Engineer: Which surface does this binder cover? It is an 80-residue minibinder against an HTH araC/xylS-type domain-containing protein from Mycobacterium sp. ACS1612.

The target sequence, possibly a single domain, is: MQEIVYRVLRSDQGGRLLALACQATTHPVGAAVAYIDAHLPAPLRGDALAARVCLSPSSFSRVFRETTGCGPYQYVKEARLNRARHLLDDGRCTVADAAHQVGYVSVSNFIKAFRRRFGTTPGDYANAHPFRHAS

The starting binder is: SRMDSIENRLIGIEDKMMAGSEESRLLYSLMRNTFSLAKQNQFIIENSRSKKARKRASETLEEALSLLESIISEVEAALQ

The two are predicted to dock like this:
């Protein structure tokens, strides 16, 4: 392990990884996305996200939409539902556990949102894919 | 999907890498940030109206995923 880590960090791959990782967090939208992905269970208010990257709420929403094609609120919803789907794929979470781990207070609202997004309820999804292994 | 597979593999190595040296934690942090960049670019591909933006995003996405797959494979082999 230690030898591999050291070798990778000193290699051309390490330099490319650093450049890409810096690109992810240098732009205000990239910094906001990284924060969102790390704090999905927490409240993620648009004004607080804008402040973290030193933008007004209106400027943040505009730049976020110009960069990603949608607003930050829509991004948060997508990120939460995608994370919940991964948790159900792992097979170690109930539907209620997945909802709460991604920041839904109401399991009922989670079920509706999940079905709208993926075409099946999270319960039916989990039953169709119990104990899925990594591909 | 390829993105889903990479994320699950990153989760699978997280505990060992974060428990390791400072260099190990740095490498894992860089991999997670690179994965975040991949997610940003996938979202651009799916949602942007600009052909230029989608093409650039597609190129960045492929570079990020290929690099992550290569490094993850080396780390997983070392963890055997």
């Amino acid at each position: 392990m230690q030898e591999i880590v050291y070798r990778v960090l000193r290699s051309d791959q390490g330099g490319r990884l650093l450049a890409l990782a810096c690109q992810a967090t240098t732009h205000p939208v990239g910094a906001a996305v990284a924060y969102i992905d790390a704090h999905l269970p927490a409240p993620l208010r648009g004004d607080a996200l804008a402040a973290r990257v030193c933008l007004s709420p209106s400027s943040f929403s505009r730049v976020f939409r110009e960069t990603t094609g949608c607003g930050p609120y829509q991004y948060v919803k997508e990120a939460r539902l995608n994370r919940a789907r991964h948790l159900l794929d792992d097979g170690r979470c109930t539907v209620a556990d997945a909802a709460h781990q991604v920041g839904y207070v109401s399991v009922s609202n989670f079920i509706k949102a999940f079905r709208r997004r993926f075409g099946t309820t999270p319960g039916d999804y989990a039953n169709a894919h119990p104990f899925r292994h990594a591909s | 999907s390829r993105m889903d597979s990479i994320e699950n593999r990153l989760i699978g190595i997280e505990d060992k890498m974060m428990a390791g040296s400072e260099e190990s934690r740095l490498l894992y942090s860089l991999m997670r940030n690179t994965f975040s960049l991949a997610k940003q670019n996938q979202f651009i591909i799916e949602n942007s109206r600009s052909k230029k933006a989608r093409k650039r995003a597609s190129e960045t996405l492929e570079e990020a995923l290929s690099l992550l797959e290569s490094i993850i494979s080396e780390v997983e082999a070392a963890l055997q």

Analyst: It covers a largely hydrophobic, helical surface, including target V5, V8, L9, L17, L20 and A21, and extends toward target D37 and Y75. The binder's second and third helices make most of the contacts. Every structure and binding effect here is computed, not measured.

Engineer: Taking that binder as the parent, is N47D with I71V deleterious to binding?

Analyst: Yes, it is predicted to be deleterious. Binder N47 rests against target G69, whereas aspartate finds no steady partner. The shorter valine at binder position 71 keeps target V8 and Q13 but no longer reaches L17. Either loss could matter, and the parent stays.

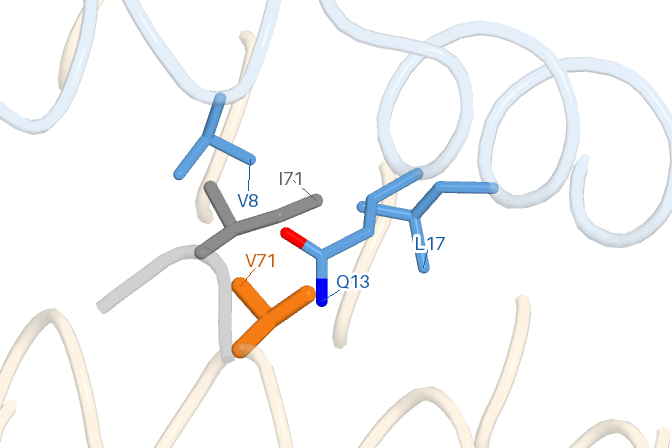
I71V beside target V8, Q13 and L17, with the old side chain gray, the new one orange and target residues blue. Only one of the repeated predictions is pictured each time, with dashes for its possible hydrogen bonds; a bond that most other predictions lack is treated as absent in the text.

Engineer: How is binding affected by T34D with K39T?

Analyst: Negatively, in the prediction, and the variant has no reliable placement on the target. In the parent, binder T34 sits against target L17 and L20 and hydrogen-bonds to the L17 backbone, while binder K39 forms a salt bridge with target D37. Putting a charge among leucines is probably costly, though removing the salt bridge may contribute.

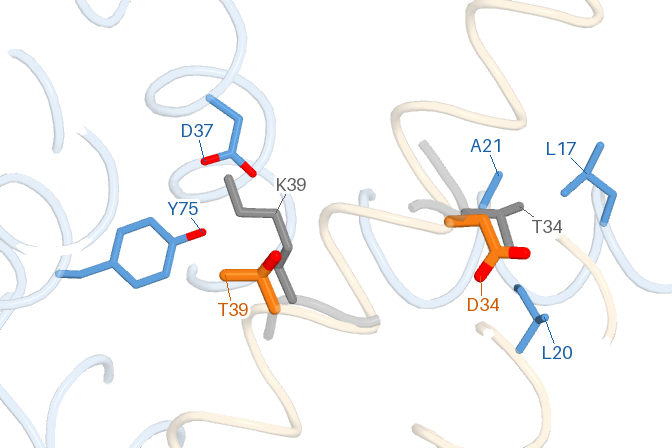
T34D and K39T with target L17, L20, A21, D37 and Y75.

Engineer: After S5R and T60I, how well does the binder bind?

Analyst: Much better than before, by prediction, and this variant becomes the parent. Binder position 5 has no steady target contact either way, and position 60 loses its faint touch on target L20. Elsewhere, binder F43 gains packing against target V33 and D37 and a backbone hydrogen bond to Y75, while binder Q40 leaves target V33. The effect looks indirect; the mutated residues' own contacts don't explain it.

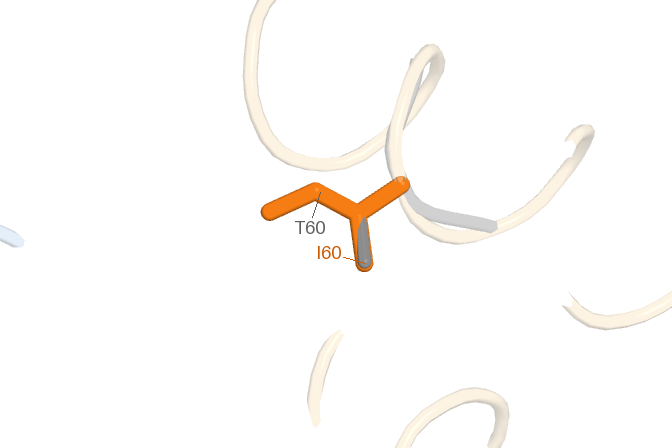
T60I with the two binders superposed and no target residue near enough to draw.

Engineer: Would the variant with I44W and L68F bind better or worse than the parent?

Analyst: Far worse, the prediction says, with no trustworthy binding arrangement. Binder I44 fits against target V33 and T68, while binder L68 only grazes target L17. Both replacements are bulky aromatics, which may crowd the interface or the binder's own helices.

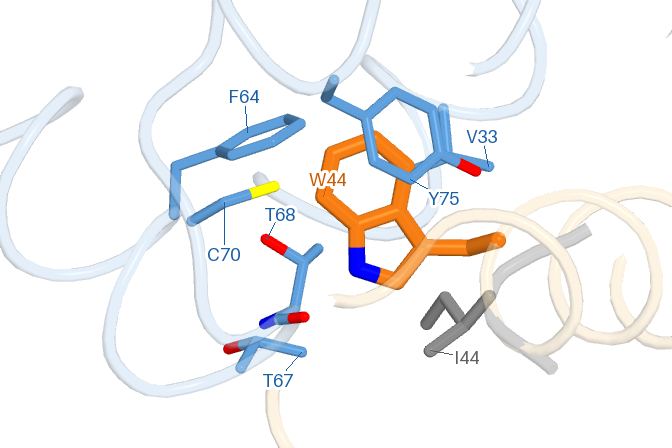
I44W overlaid on the parent's pose, near target V33, T68 and Y75.

Engineer: Are L27E and I71P likely to make the binder stickier?

Analyst: No, it is predicted to be far less sticky, and its position on the target is uncertain. The parent's L27 covers target V5, V8 and L9, and its I71 covers target V8, Q13 and L17. Glutamate brings charge to a greasy patch, and proline tends to break a helix, so either could be responsible.

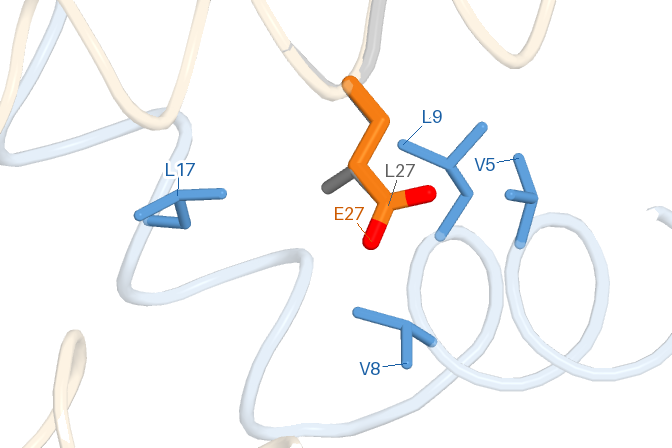
L27E overlaid on the parent's pose, near target V5, V8, L9 and L17.

Engineer: Is T34V with F43S deleterious?

Analyst: No, it is predicted to be strongly advantageous, and it becomes the parent. Valine at binder position 34 gives up threonine's hydrogen bond but keeps target L17 and L20 and adds A21. Serine at binder position 43 trades phenylalanine's packing on target V33 and D37 for hydrogen bonds to D37 and Y75, retaining the backbone bond to Y75. The backbone of binder I44 now bonds to target Y75 too. Each side chain seems better matched to its surroundings, one nonpolar and one polar, but the credit can't be divided.

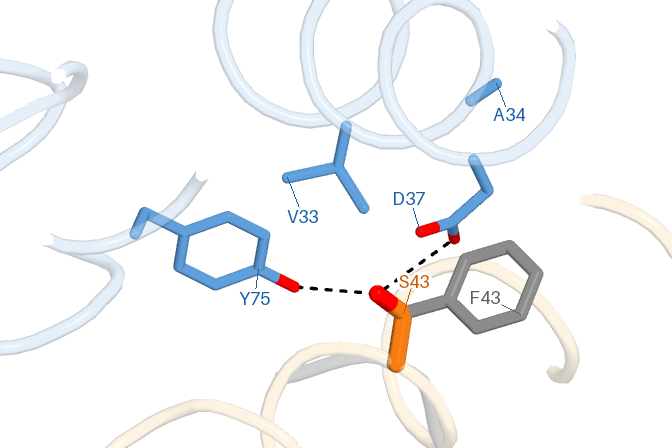
F43S with target V33, A34, D37 and Y75.

Engineer: What happens to binding with S24M and L30Y?

Analyst: It is predicted to weaken. Methionine at binder position 24 adds target M1 to the V5 contact, and tyrosine at 30 adds target L9 and L18 to L17 and A21. However, binder E23 loses target L9, and binder S43 loses its side-chain hydrogen bond to target Y75. The larger residues touch more but may shift the helix out of its fit.

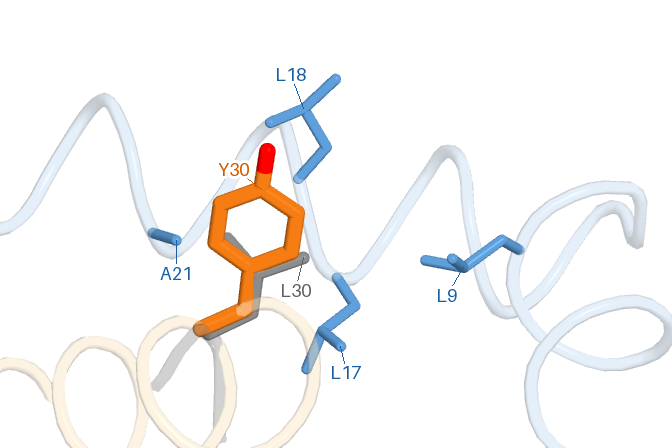
L30Y with target L9, L17, L18 and A21.

Engineer: After L37F and R49K, how well does it bind?

Analyst: Probably less well than before. Phenylalanine at binder position 37 meets the same target residues as leucine: L20, Q23 and A24. Lysine at binder position 49 loses arginine's packing on target E78 and remains near the like-charged R117. Binder S43 again loses its side-chain bond to target Y75, perhaps because the helix is nudged aside.

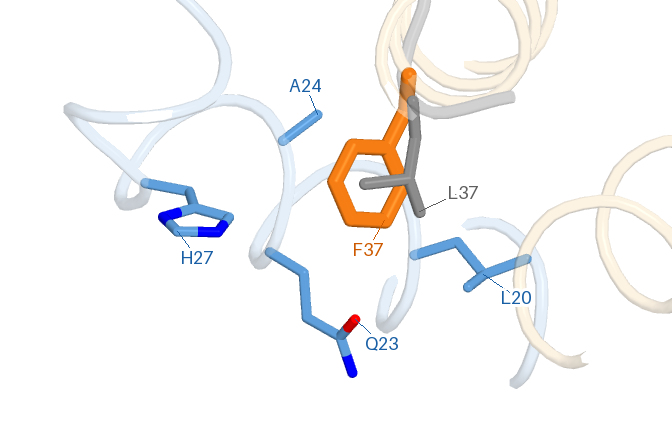
L37F with target L20, Q23, A24 and H27.

Engineer: Would a variant with K16E and E63Q bind better or worse?

Analyst: Neither; the prediction is about the same, so the parent stays. Binder position 16 loses a marginal contact with target M1, which binder V75 now touches. Binder E63 lies against target L20, while glutamine only brushes R16 and L20. Neither original charge appears essential.

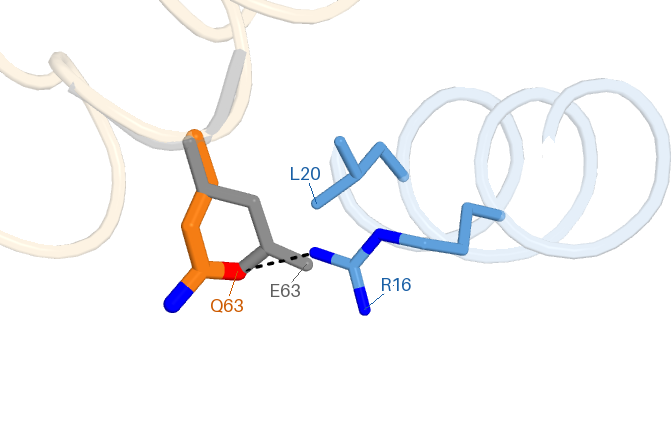
E63Q with target R16 and L20.

Engineer: Is L26A with L68Y likely to make it stickier?

Analyst: No, likely far less sticky. Binder position 26 has no steady target contact before or after, and position 68 loses only a glancing one with target L17, so the interface contacts don't explain the drop. These leucines may support the binder's own fold. Both aromatics tried at 68 appear in much poorer variants, though each has a companion mutation.

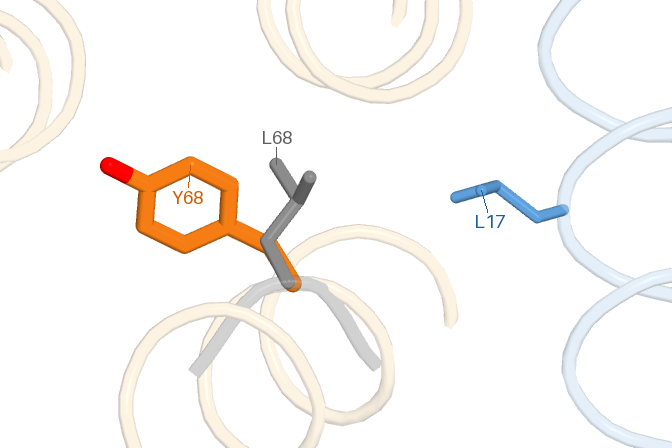
L68Y with target L17.

Engineer: Is S48T with R49Q deleterious?

Analyst: No, it is predicted to be neutral, and the parent stays. Threonine preserves the hydroxyl, and with it the hydrogen bond from binder position 48 to the backbone of target T68. Glutamine at 49 removes the like-charge pairing with target R117 but only skims E78. Binder I44 gains packing on target V33, and binder N47 a hydrogen bond to target Y75. Since arginine seems dispensable here, L37F is the likelier cause of the drop seen alongside R49K.

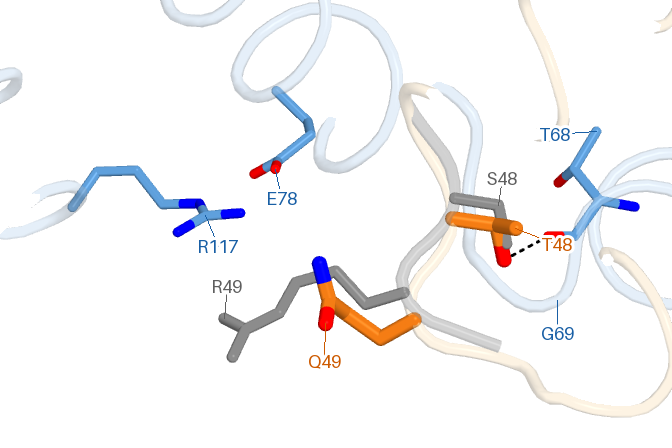
S48T and R49Q with target T68, G69, E78 and R117.

Engineer: How is binding affected by K16P with E74Q?

Analyst: It isn't, really, according to the prediction, so neither is kept. Proline at binder position 16 grazes target M1 just as lysine does. Binder position 74 exchanges its salt bridge with target R7 for packing on I4 and a hydrogen bond to Q13, which may compensate.

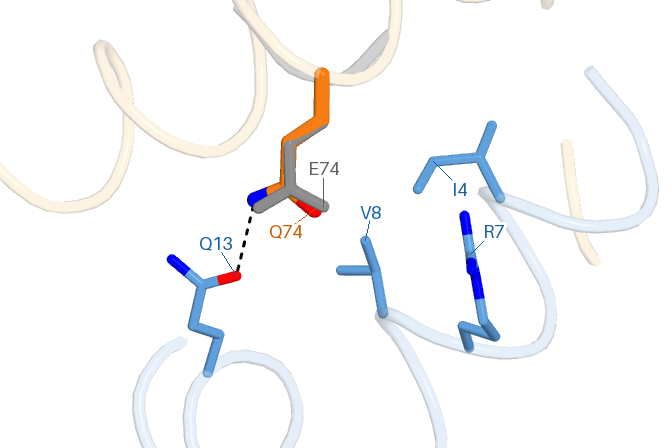
E74Q with target I4, R7, V8 and Q13.

Engineer: After E63G and I71T, how well does it bind?

Analyst: Probably about as well as before, and the parent is unchanged. Glycine at binder position 63 loses target L20. Threonine at 71 replaces packing on target V8, Q13 and L17 with a hydrogen bond to Q13. Binder M31 loses target L17 and binder L67 loses target Q13, but binder L26 gains target L9 and binder E74 bonds to target Q13. Position 71 thus seems able to do without isoleucine, so its lost L17 contact is a doubtful explanation for the result of N47D with I71V.

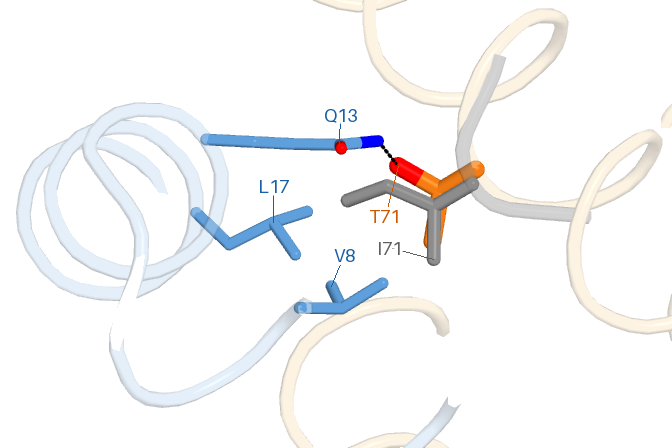
I71T with target V8, Q13 and L17.

Engineer: Would the E23D and S24A variant bind better or worse?

Analyst: About the same as the parent, in the model, so it isn't carried forward. Binder position 23 still touches target L9, and 24 still touches target V5. These conservative swaps suggest that neither glutamate's length nor serine's hydroxyl is needed.

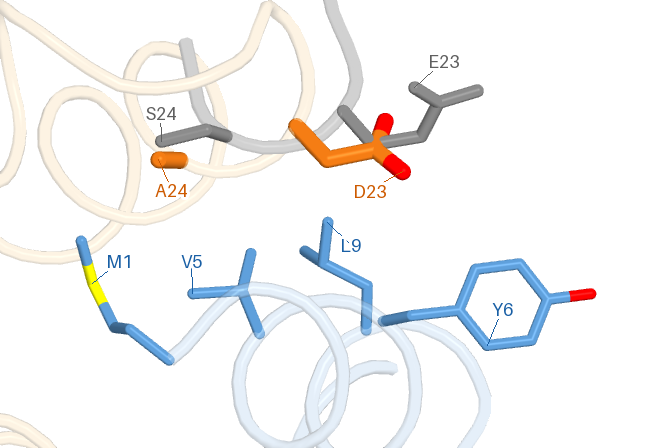
E23D and S24A with target M1, V5, Y6 and L9.

Engineer: Are I11T and K16E likely to make it stickier?

Analyst: No, binding is likely unchanged, and the parent stands. Binder position 11 has no steady target contact with either side chain. Position 16 still brushes target M1, and binder V75 gains a contact there. These first-helix positions appear peripheral.

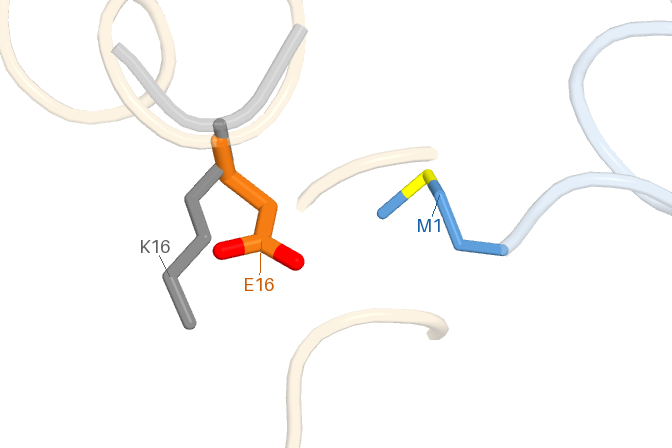
K16E with target M1.

Engineer: Is K16Q with N47R deleterious?

Analyst: Yes, strongly so in the prediction. Binder position 16 loses only its faint contact with target M1. In this parent, binder N47 lies against target Y75 and A79 and hydrogen-bonds to N82. Arginine keeps the packing and forms a salt bridge with target D37, but the N82 bond disappears, as do the bonds to target Y75 from binder S43's side chain and I44's backbone. Since position 16 tolerates other changes, N47R is the likelier cause, apparently disrupting a polar network worth more than the salt bridge.

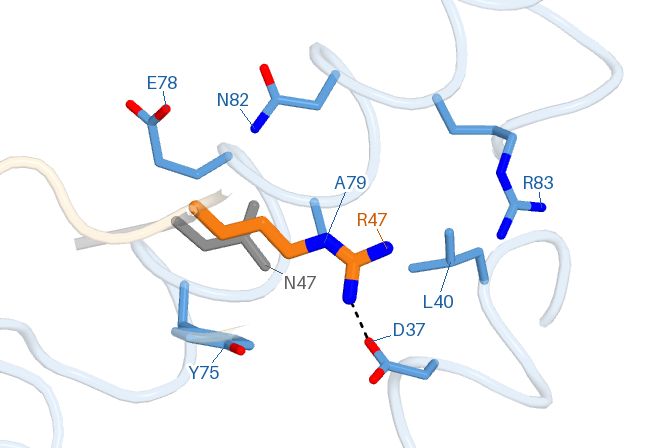
N47R with target D37, Y75, A79 and N82.

Engineer: How is binding affected by N33T with V34L?

Analyst: Negatively, and by a large predicted margin. Binder position 33 keeps target A21. Leucine at 34 keeps target L17 and L20 but loses A21, while binder M31 loses target L17 and binder L37 loses target Q23. Leucine may be too long for a spot that suits valine, although N33T could share the blame.

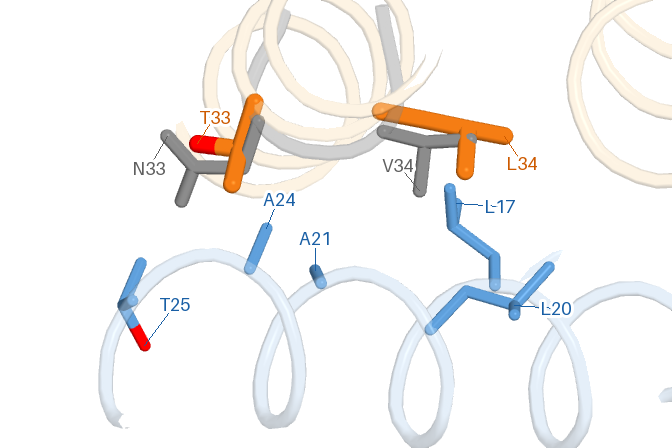
N33T and V34L with target L17, L20, A21, A24 and T25.

Engineer: Which design is best overall, and what does this target want?

Analyst: The best is the parent carrying S5R, T60I, T34V and F43S. It is predicted to bind far better than the start, with a confidently modelled interface.

Its sequence is: SRMDRIENRLIGIEDKMMAGSEESRLLYSLMRNVFSLAKQNQSIIENSRSKKARKRASEILEEALSLLESIISEVEAALQ

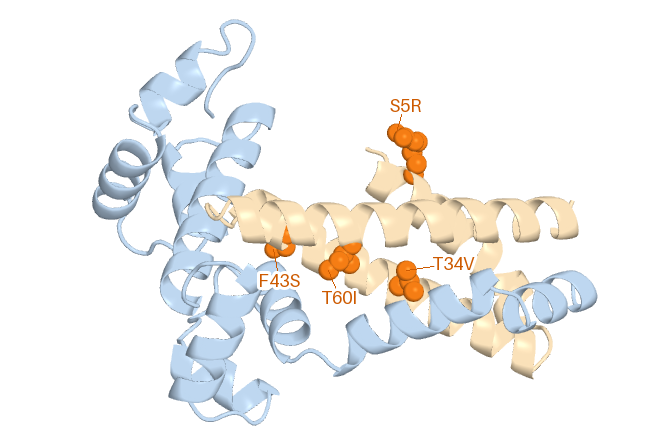
The final complex, with the target pale blue, the binder pale orange and side chains that differ from the start as orange spheres.

Analyst: The predictions favor a snug, nonpolar face on the binder's second helix: L27 against target V5, V8 and L9, L30 and a compact V34 around target L17 and A21, and L37 against target L20, Q23 and A24. Binder L67 and I71 flank this face, although 71 can accept threonine.

Farther along, they favor small polar side chains: binder S43 bonding to target D37 and Y75, N47 to target N82, and serine or threonine at 48 to the target T68 backbone. Binder positions 16, 23, 49, 63 and 74 look more forgiving.

The changes to avoid, as far as paired mutations can show, are charges at binder positions 27, 34 or 47, proline at 71, and extra bulk at 30, 34, 37, 44 or 68. Added contacts do not appear to pay when they come at the expense of the hydrogen bonds around target Y75.